The surface that this binder covers, on a GNAT-family acetyltransferase from Gammaproteobacteria, is made mostly of β-strands and loops, with a few helical residues. It offers a mixture of aromatic, polar and charged side chains. The binder is a helical miniprotein of 86 residues. All structures and outcomes described here are computed, and none comes from an experiment.

Target sequence: MSRTTIITDWRTHKTDLSNIRTRVFIEEQAVPEADEWDEYDSDAIHFLVQESNVNAIGCARLLTESNPQGGYLYHIGRVAVLREFRAQGIGHQLMLFIINYCLSTAPDRKIYLHAQTTRRSFYEQLGFCARGSEFMDAGIPHITMWFEAGELQNG

Starting design: MSPEELALRAVQEARNLEEAILALLKFLQRKYRGLQGLDNDEAFEAFKKYIRQNPGVREVFEAYGSTEDELKKLFVKVYLRDIRRR

Co-folded model of the target and the binder:
């Protein structure tokens, strides 16, 4: 099975990235279209999972954000795998790729995401730990999770 | 007009405490996009720090006369509702 994860940007892969996000978030999860698209995509780092180097089947976004406590943070979001390709470890491998990118590029920069609460255990298996209260976004409960994997980096 | 002066004006023009909190939080989020990653206590400390360091902003918030607990409760409401996004 020939699957690759590539680092890309919005200009280069907008069609593939937006198609996956439309199918997963807007169509499947009923996220309002106005809430899915924001101004951050054009300057973000994007990840695309391709099957046989042709079919885009998964994606994610990485933002670098200034921290009011000083320095910068990595914010992973928009993690999606097309329904027909789920339960094959693709989301897990995509997240490992992104975590490795973050650690190799800026090893001291903390990594966080806003997980839907139903996906909490998926991110816990990758070394993320929930912090703080739940919050609602578009009627879906979320919780902020931070990467703290001691097994990967002796956190 | 600097972003800080625009923020002060927005805070001064707020019609109530909730609007003043929102105006300041929108400015802080633009300045520090990572604010939305912080937990409620950390975000509230950053919010209070800005108020302490900016006398014009401090005067507006003091005029509302809220206790710290009242301010925090309303801050958390606004922060979770309007600032944290997926």
């Amino acid at each position: 099975m020939s699957r690759t994860t590539i680092i890309t940007d919005w200009r280069t892969h907008k069609t593939d990235l937006s198609n996956i996000r439309t199918r997963v978030f807007i169509e499947e999860q009923a996220v309002p279209e106005a809430d899915e698209w924001d101004e951050y995509d054009s300057d973000a780092i994007h990840f695309l999972v391709q099957e046989s180097n042709v079919n885009a089947i998964g994606c994610a976004r990485l933002l670098t954000e200034s921290n009011p406590q000083g320095g910068y943070l990595y914010h992973i979001g928009r993690v999606a795998v097309l329904r027909e390709f789920r339960a094959q470890g693709i989301g897990h491998q995509l997240m490992l790729f992104i975590i490795n990118y973050c650690l190799s590029t800026a090893p001291d920069r903390k990594i966080y995401l806003h997980a839907q609460t139903t996906r909490r255990s998926f991110y816990e298996q990758l070394g993320f730990c929930a912090r703080g209260s739940e919050f609602m976004d578009a009627g879906i409960p979320h919780i902020t999770m931070w990467f703290e994997a001691g097994e990967l980096q002796n956190g | 007009m600097s972003p800080e002066e625009l923020a002060l004006r927005a805070v001064q023009e707020a019609r109530n405490l909730e609007e003043a909190i929102l105006a300041l939080l929108k400015f802080l989020q633009r300045k520090y996009r990572g604010l939305q990653g912080l937990d409620n206590d950390e975000a509230f400390e950053a919010f209070k720090k800005y108020i302490r360091q900016n006398p014009g902003v401090r005067e507006v918030f003091e005029a509302y006369g809220s206790t710290e607990d009242e301010l925090k409760k309303l801050f958390v409401k606004v922060y979770l509702r309007d600032i944290r996004r997926r």

At the start, binder residues 31–38, in and around helix 3, lie mainly along target residues E65 to Q69. The binder's C-terminal tail reaches target E36, R78, F135 and D137. Each design is made from, and compared with, the working design, meaning the best one so far.

## Design 1: K31E, D39L and R85N

Together, K31E, D39L and R85N are predicted to be deleterious. In helix 2, position 31 loses its backbone hydrogen bond to target S66. The loop leucine at 39 settles against target R131, while the shorter tail residue at 85 gives up faint contacts with target F135 and D137. Any of the three could be responsible, and none is kept.

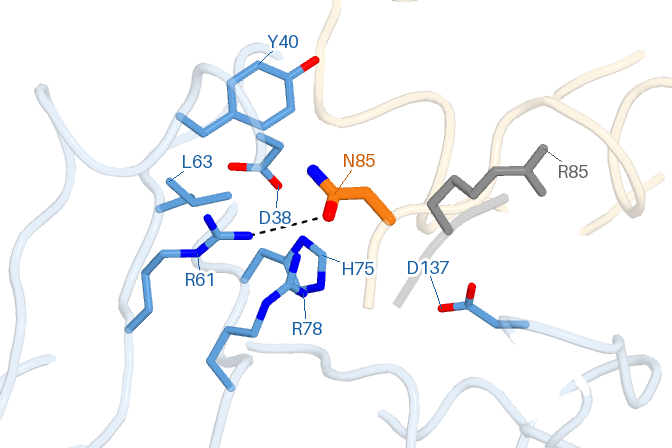
R85N is shown with the old side chain in gray, the new one in orange, and target residues including H75, R78 and D137 in blue. Only one of the repeated predictions is pictured each time, with dashes for its possible hydrogen bonds; the text counts only contacts that most of the models share.

## Design 2: L35I

Predicted affinity increases with L35I, in helix 3. Both side chains rest against target P68. Nearby, binder Q36 gains a hydrogen bond to target E65, and binder K31 loses its backbone bond to target S66. Isoleucine branches closer to the backbone and may seat the helix differently against the proline ring. This becomes the working design.

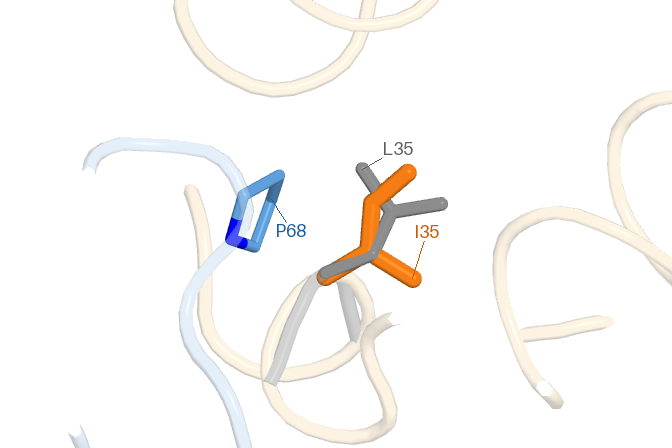
L35I is shown beside target P68.

## Design 3: R86Y

R86Y, at the binder's C-terminus, is strongly disfavored by the calculation. The arginine forms a salt bridge with target E36 and backbone hydrogen bonds with target R78 and D137. Tyrosine preserves those backbone bonds and the packing, and adds contact with target V31, but offers E36 only a neutral hydrogen bond. The charge pair therefore seems to matter, even with the positive target R78 close by. R86 stays.

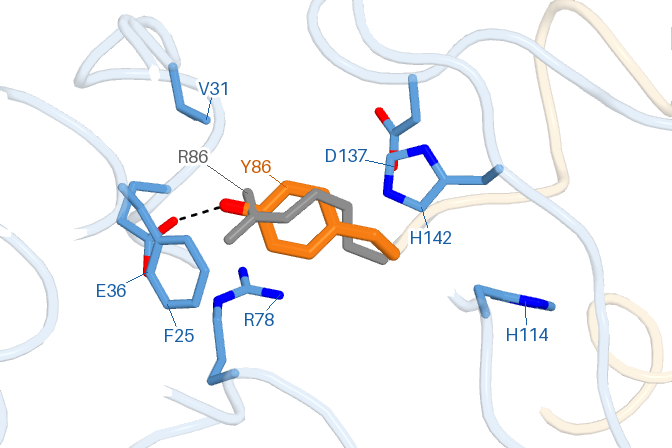
R86Y is shown among target V31, E36, R78, D137 and H142.

## Design 4: K31L, Y32V and D39E

With K31L, Y32V and D39E, the binder is predicted to bind far worse. It cannot be placed reliably on the target, so the new contacts are unknown. Beforehand, the loop residue Y32 lies across target S66, N67 and P68, whereas binder K31 and D39 make little or no contact. Trading a broad ring for a small valine is thus the likeliest cause, although no design isolates it. All three mutations are dropped.

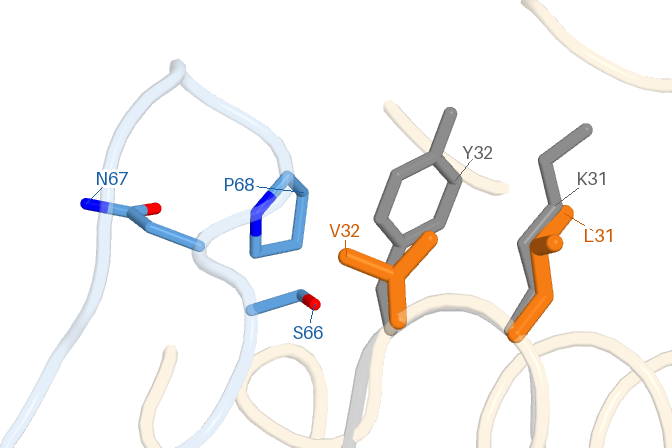
Y32V and K31L are shown with target S66, N67 and P68.

## Design 5: R86L

R86L lowers predicted affinity sharply and is rejected. Leucine only grazes target D35 and D137, and both the salt bridge to target E36 and the backbone bonds to target R78 and D137 disappear. A shorter, uncharged side chain apparently cannot hold the end of the tail in this polar site.

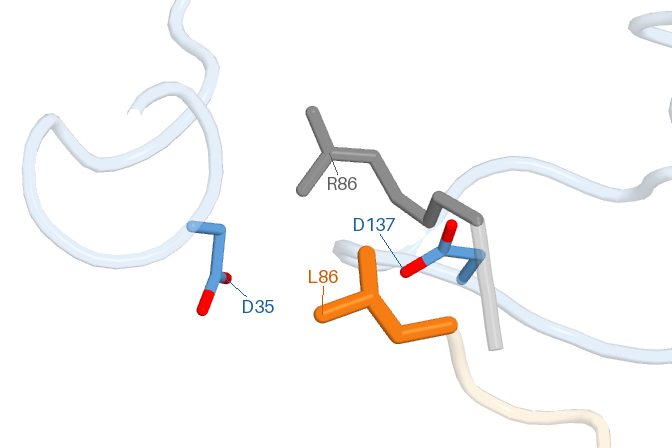
R86L is shown near target D35 and D137, with the old binder laid onto the new pose.

## Design 6: R86E

The charge reversal R86E is predicted to be highly deleterious. Glutamate retains just a marginal contact with target D137. Binder R85 also loses its backbone bond to target H114, although binder Q36 now leans on that histidine. Repulsion from target E36 and D137 is plausible, but what all three replacements share is the loss of positive charge. The working design keeps its arginine.

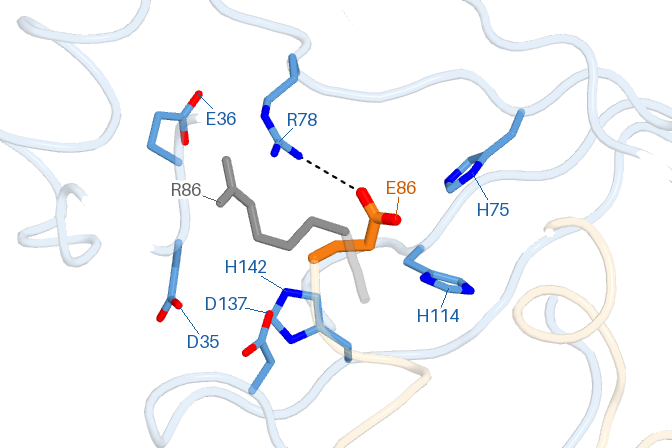
R86E is shown with target D35, E36, R78 and D137.

## Design 7: E42H

The calculation disfavors E42H, in helix 4. Glutamate hardly reaches target Q69, while histidine sits against it, so the added contact does not explain the result. In the starting design, E42 pairs with target R131, which hints that its negative charge is useful, although that bridge is not seen in the working design. E42 is retained.

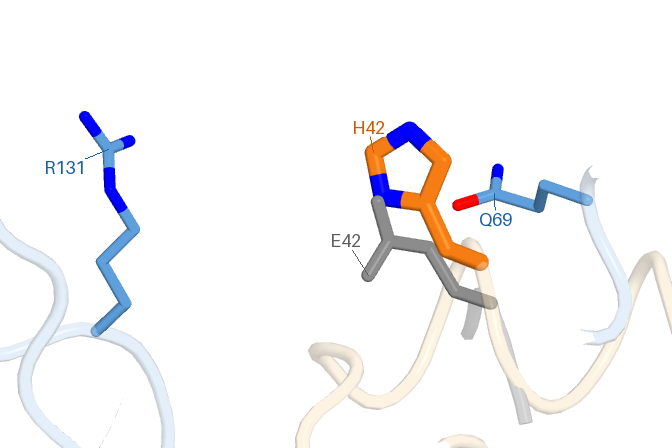
E42H is shown next to target Q69 and R131.

## Design 8: R85N

On its own, R85N gives a lower predicted affinity and is set aside. Asparagine keeps the tail's backbone hydrogen bond to target H114, while binder Q36 loses its bond to target E65. The contacts at position 85 itself offer no clear explanation. The result does suggest that R85N contributes to the decline in design 1.

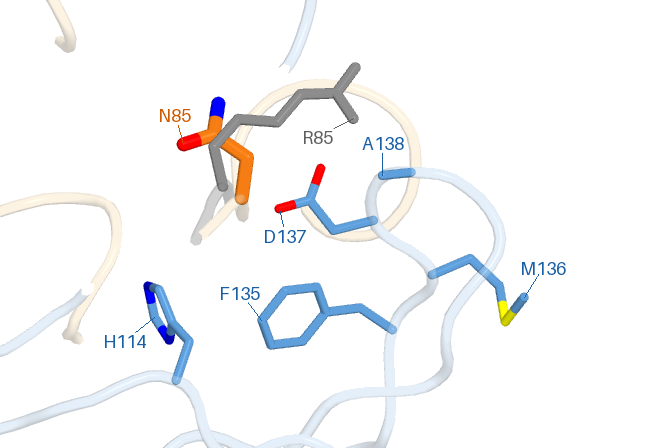
R85N is shown with target H114, F135, M136 and D137.

## Design 9: R84K

The conservative tail mutation R84K is predicted to be beneficial. Like arginine, lysine lies against target F135 and forms a hydrogen bond with target T144. Elsewhere, binder Q36 exchanges its bond to target E65 and its backbone bond to target H114 for a side-chain bond to H114. The slimmer lysine may fit more easily, though its own contacts do not show why. K84 joins I35 in the working design.

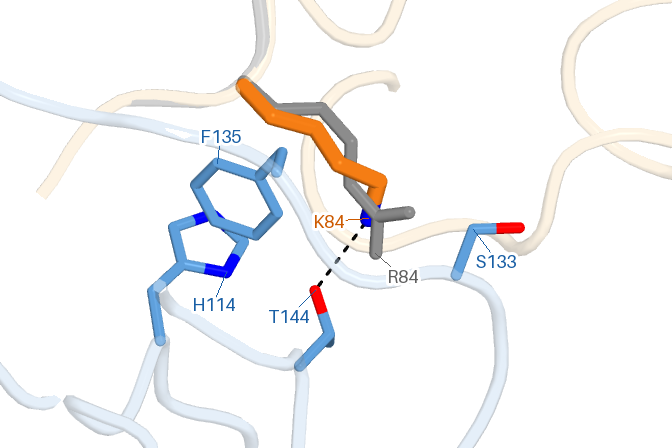
R84K is shown among target H114, S133, F135 and T144.

## Design 10: Q36G

Q36G, in helix 3, is predicted to be neutral. Removing the side chain removes the hydrogen bond to target H114 and leaves only glancing contacts with target Y112, H114 and T144. The glutamine's bonds, which shift from design to design, probably add little, as is common for polar groups that could bond to water instead. With nothing gained, Q36 remains.

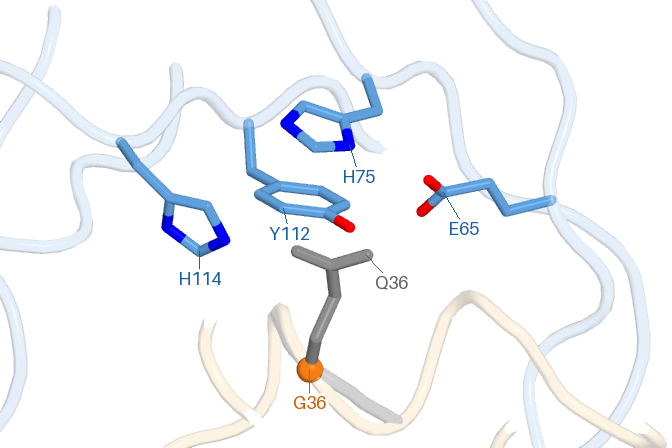
Q36G is shown with target E65, H75, Y112 and H114.

## Design 11: Q29K, R33P and R85K

The design combining Q29K, R33P and R85K is predicted to bind better. In helix 2, position 29 goes from no stable contact to brushing target Y40. In helix 3, R33 has a salt bridge with target E65 and touches target Y40, but sits near the positive target R61. Proline gives up these interactions and nestles against target E65 and S66. In the tail, K85 replaces a backbone bond to target H114 with a salt bridge to target D137. Binder Q36 returns to its earlier bonding pattern.

Relief of charge repulsion, a stiffer start to helix 3 or the new salt bridge could each help, and this design cannot separate them. All three mutations are carried forward.

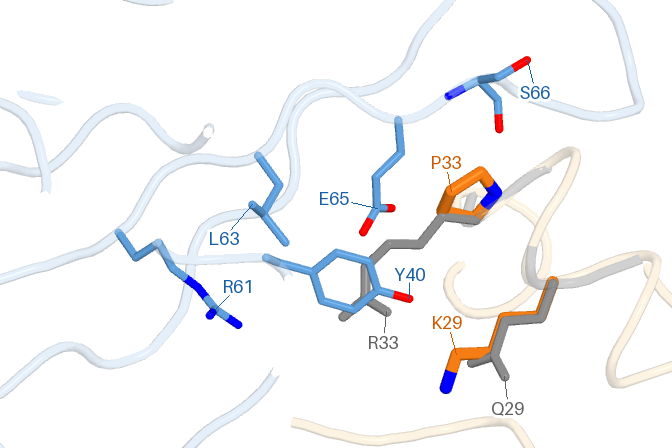
R33P and Q29K are shown with target Y40, R61, E65 and S66.

## Design 12: N40H, K84R and K85M

When N40H, K84R and K85M are made together, predicted affinity decreases. Histidine at 40, in helix 4, loses the asparagine's hydrogen bond to target S133. Position 84 keeps its contacts. Methionine at 85 gives up the bridge to target D137, lying instead against target Y40 and H75 with a backbone bond to target H114. K84R undoes a favored mutation and so probably bears some of the cost, but the shares are unknown. The working design is unchanged.

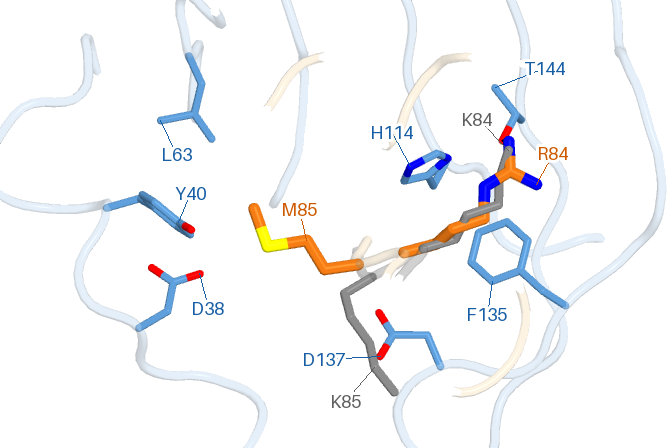
K85M and K84R are shown with target Y40, H114, F135, D137 and T144.

## Design 13: K85I

K85I leaves predicted affinity about the same. Isoleucine touches target D137 without a salt bridge, and binder R86 loses its backbone bond to target R78. Positive charge thus appears dispensable at position 85, perhaps because nonpolar contact makes up for it. The mutation is not adopted.

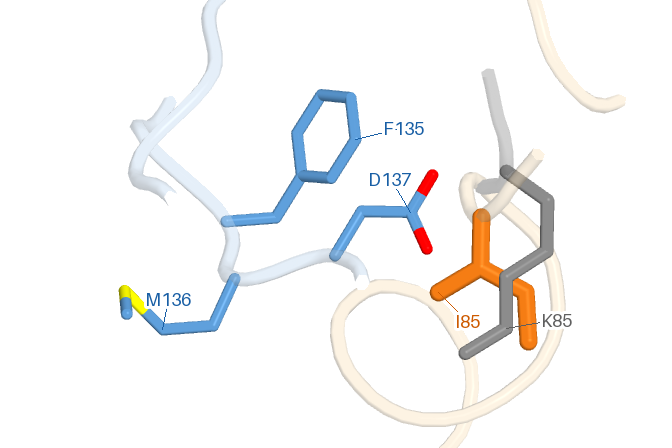
K85I is shown beside target F135, M136 and D137.

## Design 14: L38W

L38W, in the loop after helix 3, is disfavored by the calculation. Tryptophan keeps the leucine's contacts with target P68 and Q69 and adds packing and a hydrogen bond with target N67. However, binder A46 loses its contact with target P68. The bulky ring may push helix 4 away from the proline, at a cost greater than the new contacts repay. L38 stays.

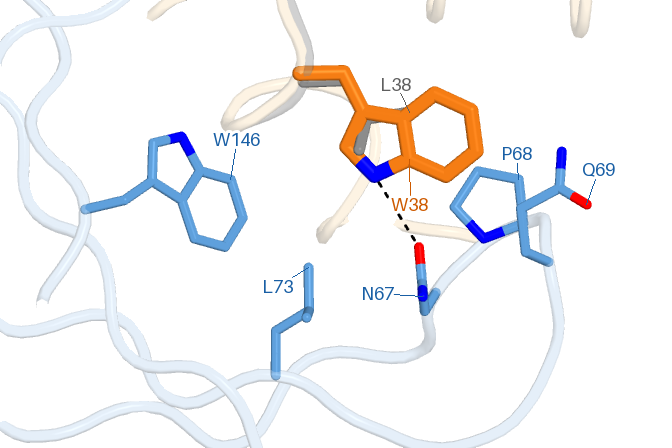
L38W is shown among target N67, P68, Q69, L73 and W146.

## Design 15: K85R

The reversion K85R is predicted to be neutral, so K85 is kept. Arginine maintains the salt bridge to target D137 and regains the backbone bond to target H114. Since the two basic residues are interchangeable in this background, the gain in design 11 more likely comes from R33P, Q29K or both.

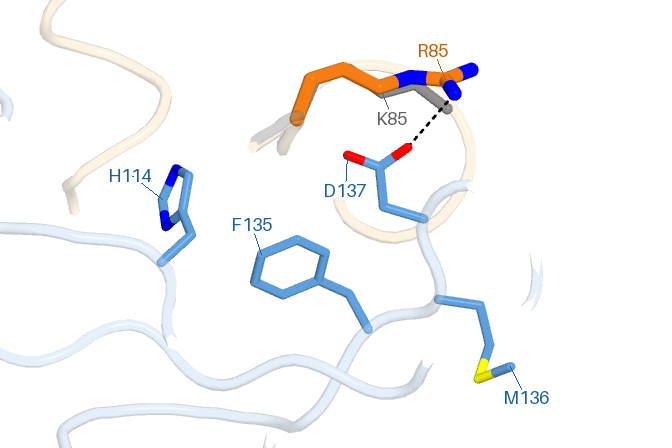
K85R is shown with target H114, F135, M136 and D137.

## The resulting interface

The best design overall is design 11, which differs from the start by Q29K, R33P, L35I, R84K and R85K. It is predicted to bind far better than the starting design, and its interface is modelled with confidence.

Final sequence: MSPEELALRAVQEARNLEEAILALLKFLKRKYPGIQGLDNDEAFEAFKKYIRQNPGVREVFEAYGSTEDELKKLFVKVYLRDIKKR

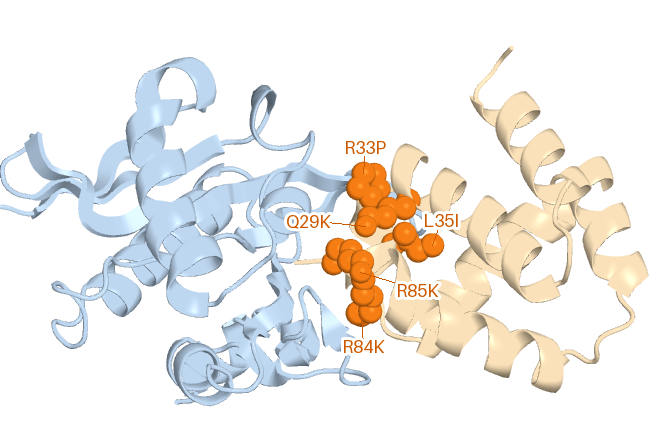
The whole final complex is shown with the target in pale blue, the binder in pale orange and the side chains that differ from the start as orange spheres.

The predictions favor a binder that holds this target in two places. The first centers on target P68, which is surrounded by binder Y32, I35, L38 and A46, while binder G34 and G37 make backbone bonds to target S66 and W146. Medium-sized aliphatic side chains suit this patch, with isoleucine preferred to leucine at 35 and leucine to tryptophan at 38. Tyrosine at 32, proline at 33 and lysine at 29 are supported only by grouped mutations, as is the asparagine at 40 that bonds to target S133.

The second hold is the binder's tail. The calculation favors lysine over arginine at 84, against target F135 and T144, and above all arginine at 86, paired with target E36. Binder position 85 accepts lysine, arginine or isoleucine, and position 36 in helix 3 can do without its side chain.

The predictions argue against a neutral or acidic residue at binder position 86, asparagine at 85, histidine in place of glutamate at 42 and a bulky ring at 38. On this surface, they reward suitable charge and size more consistently than added contact.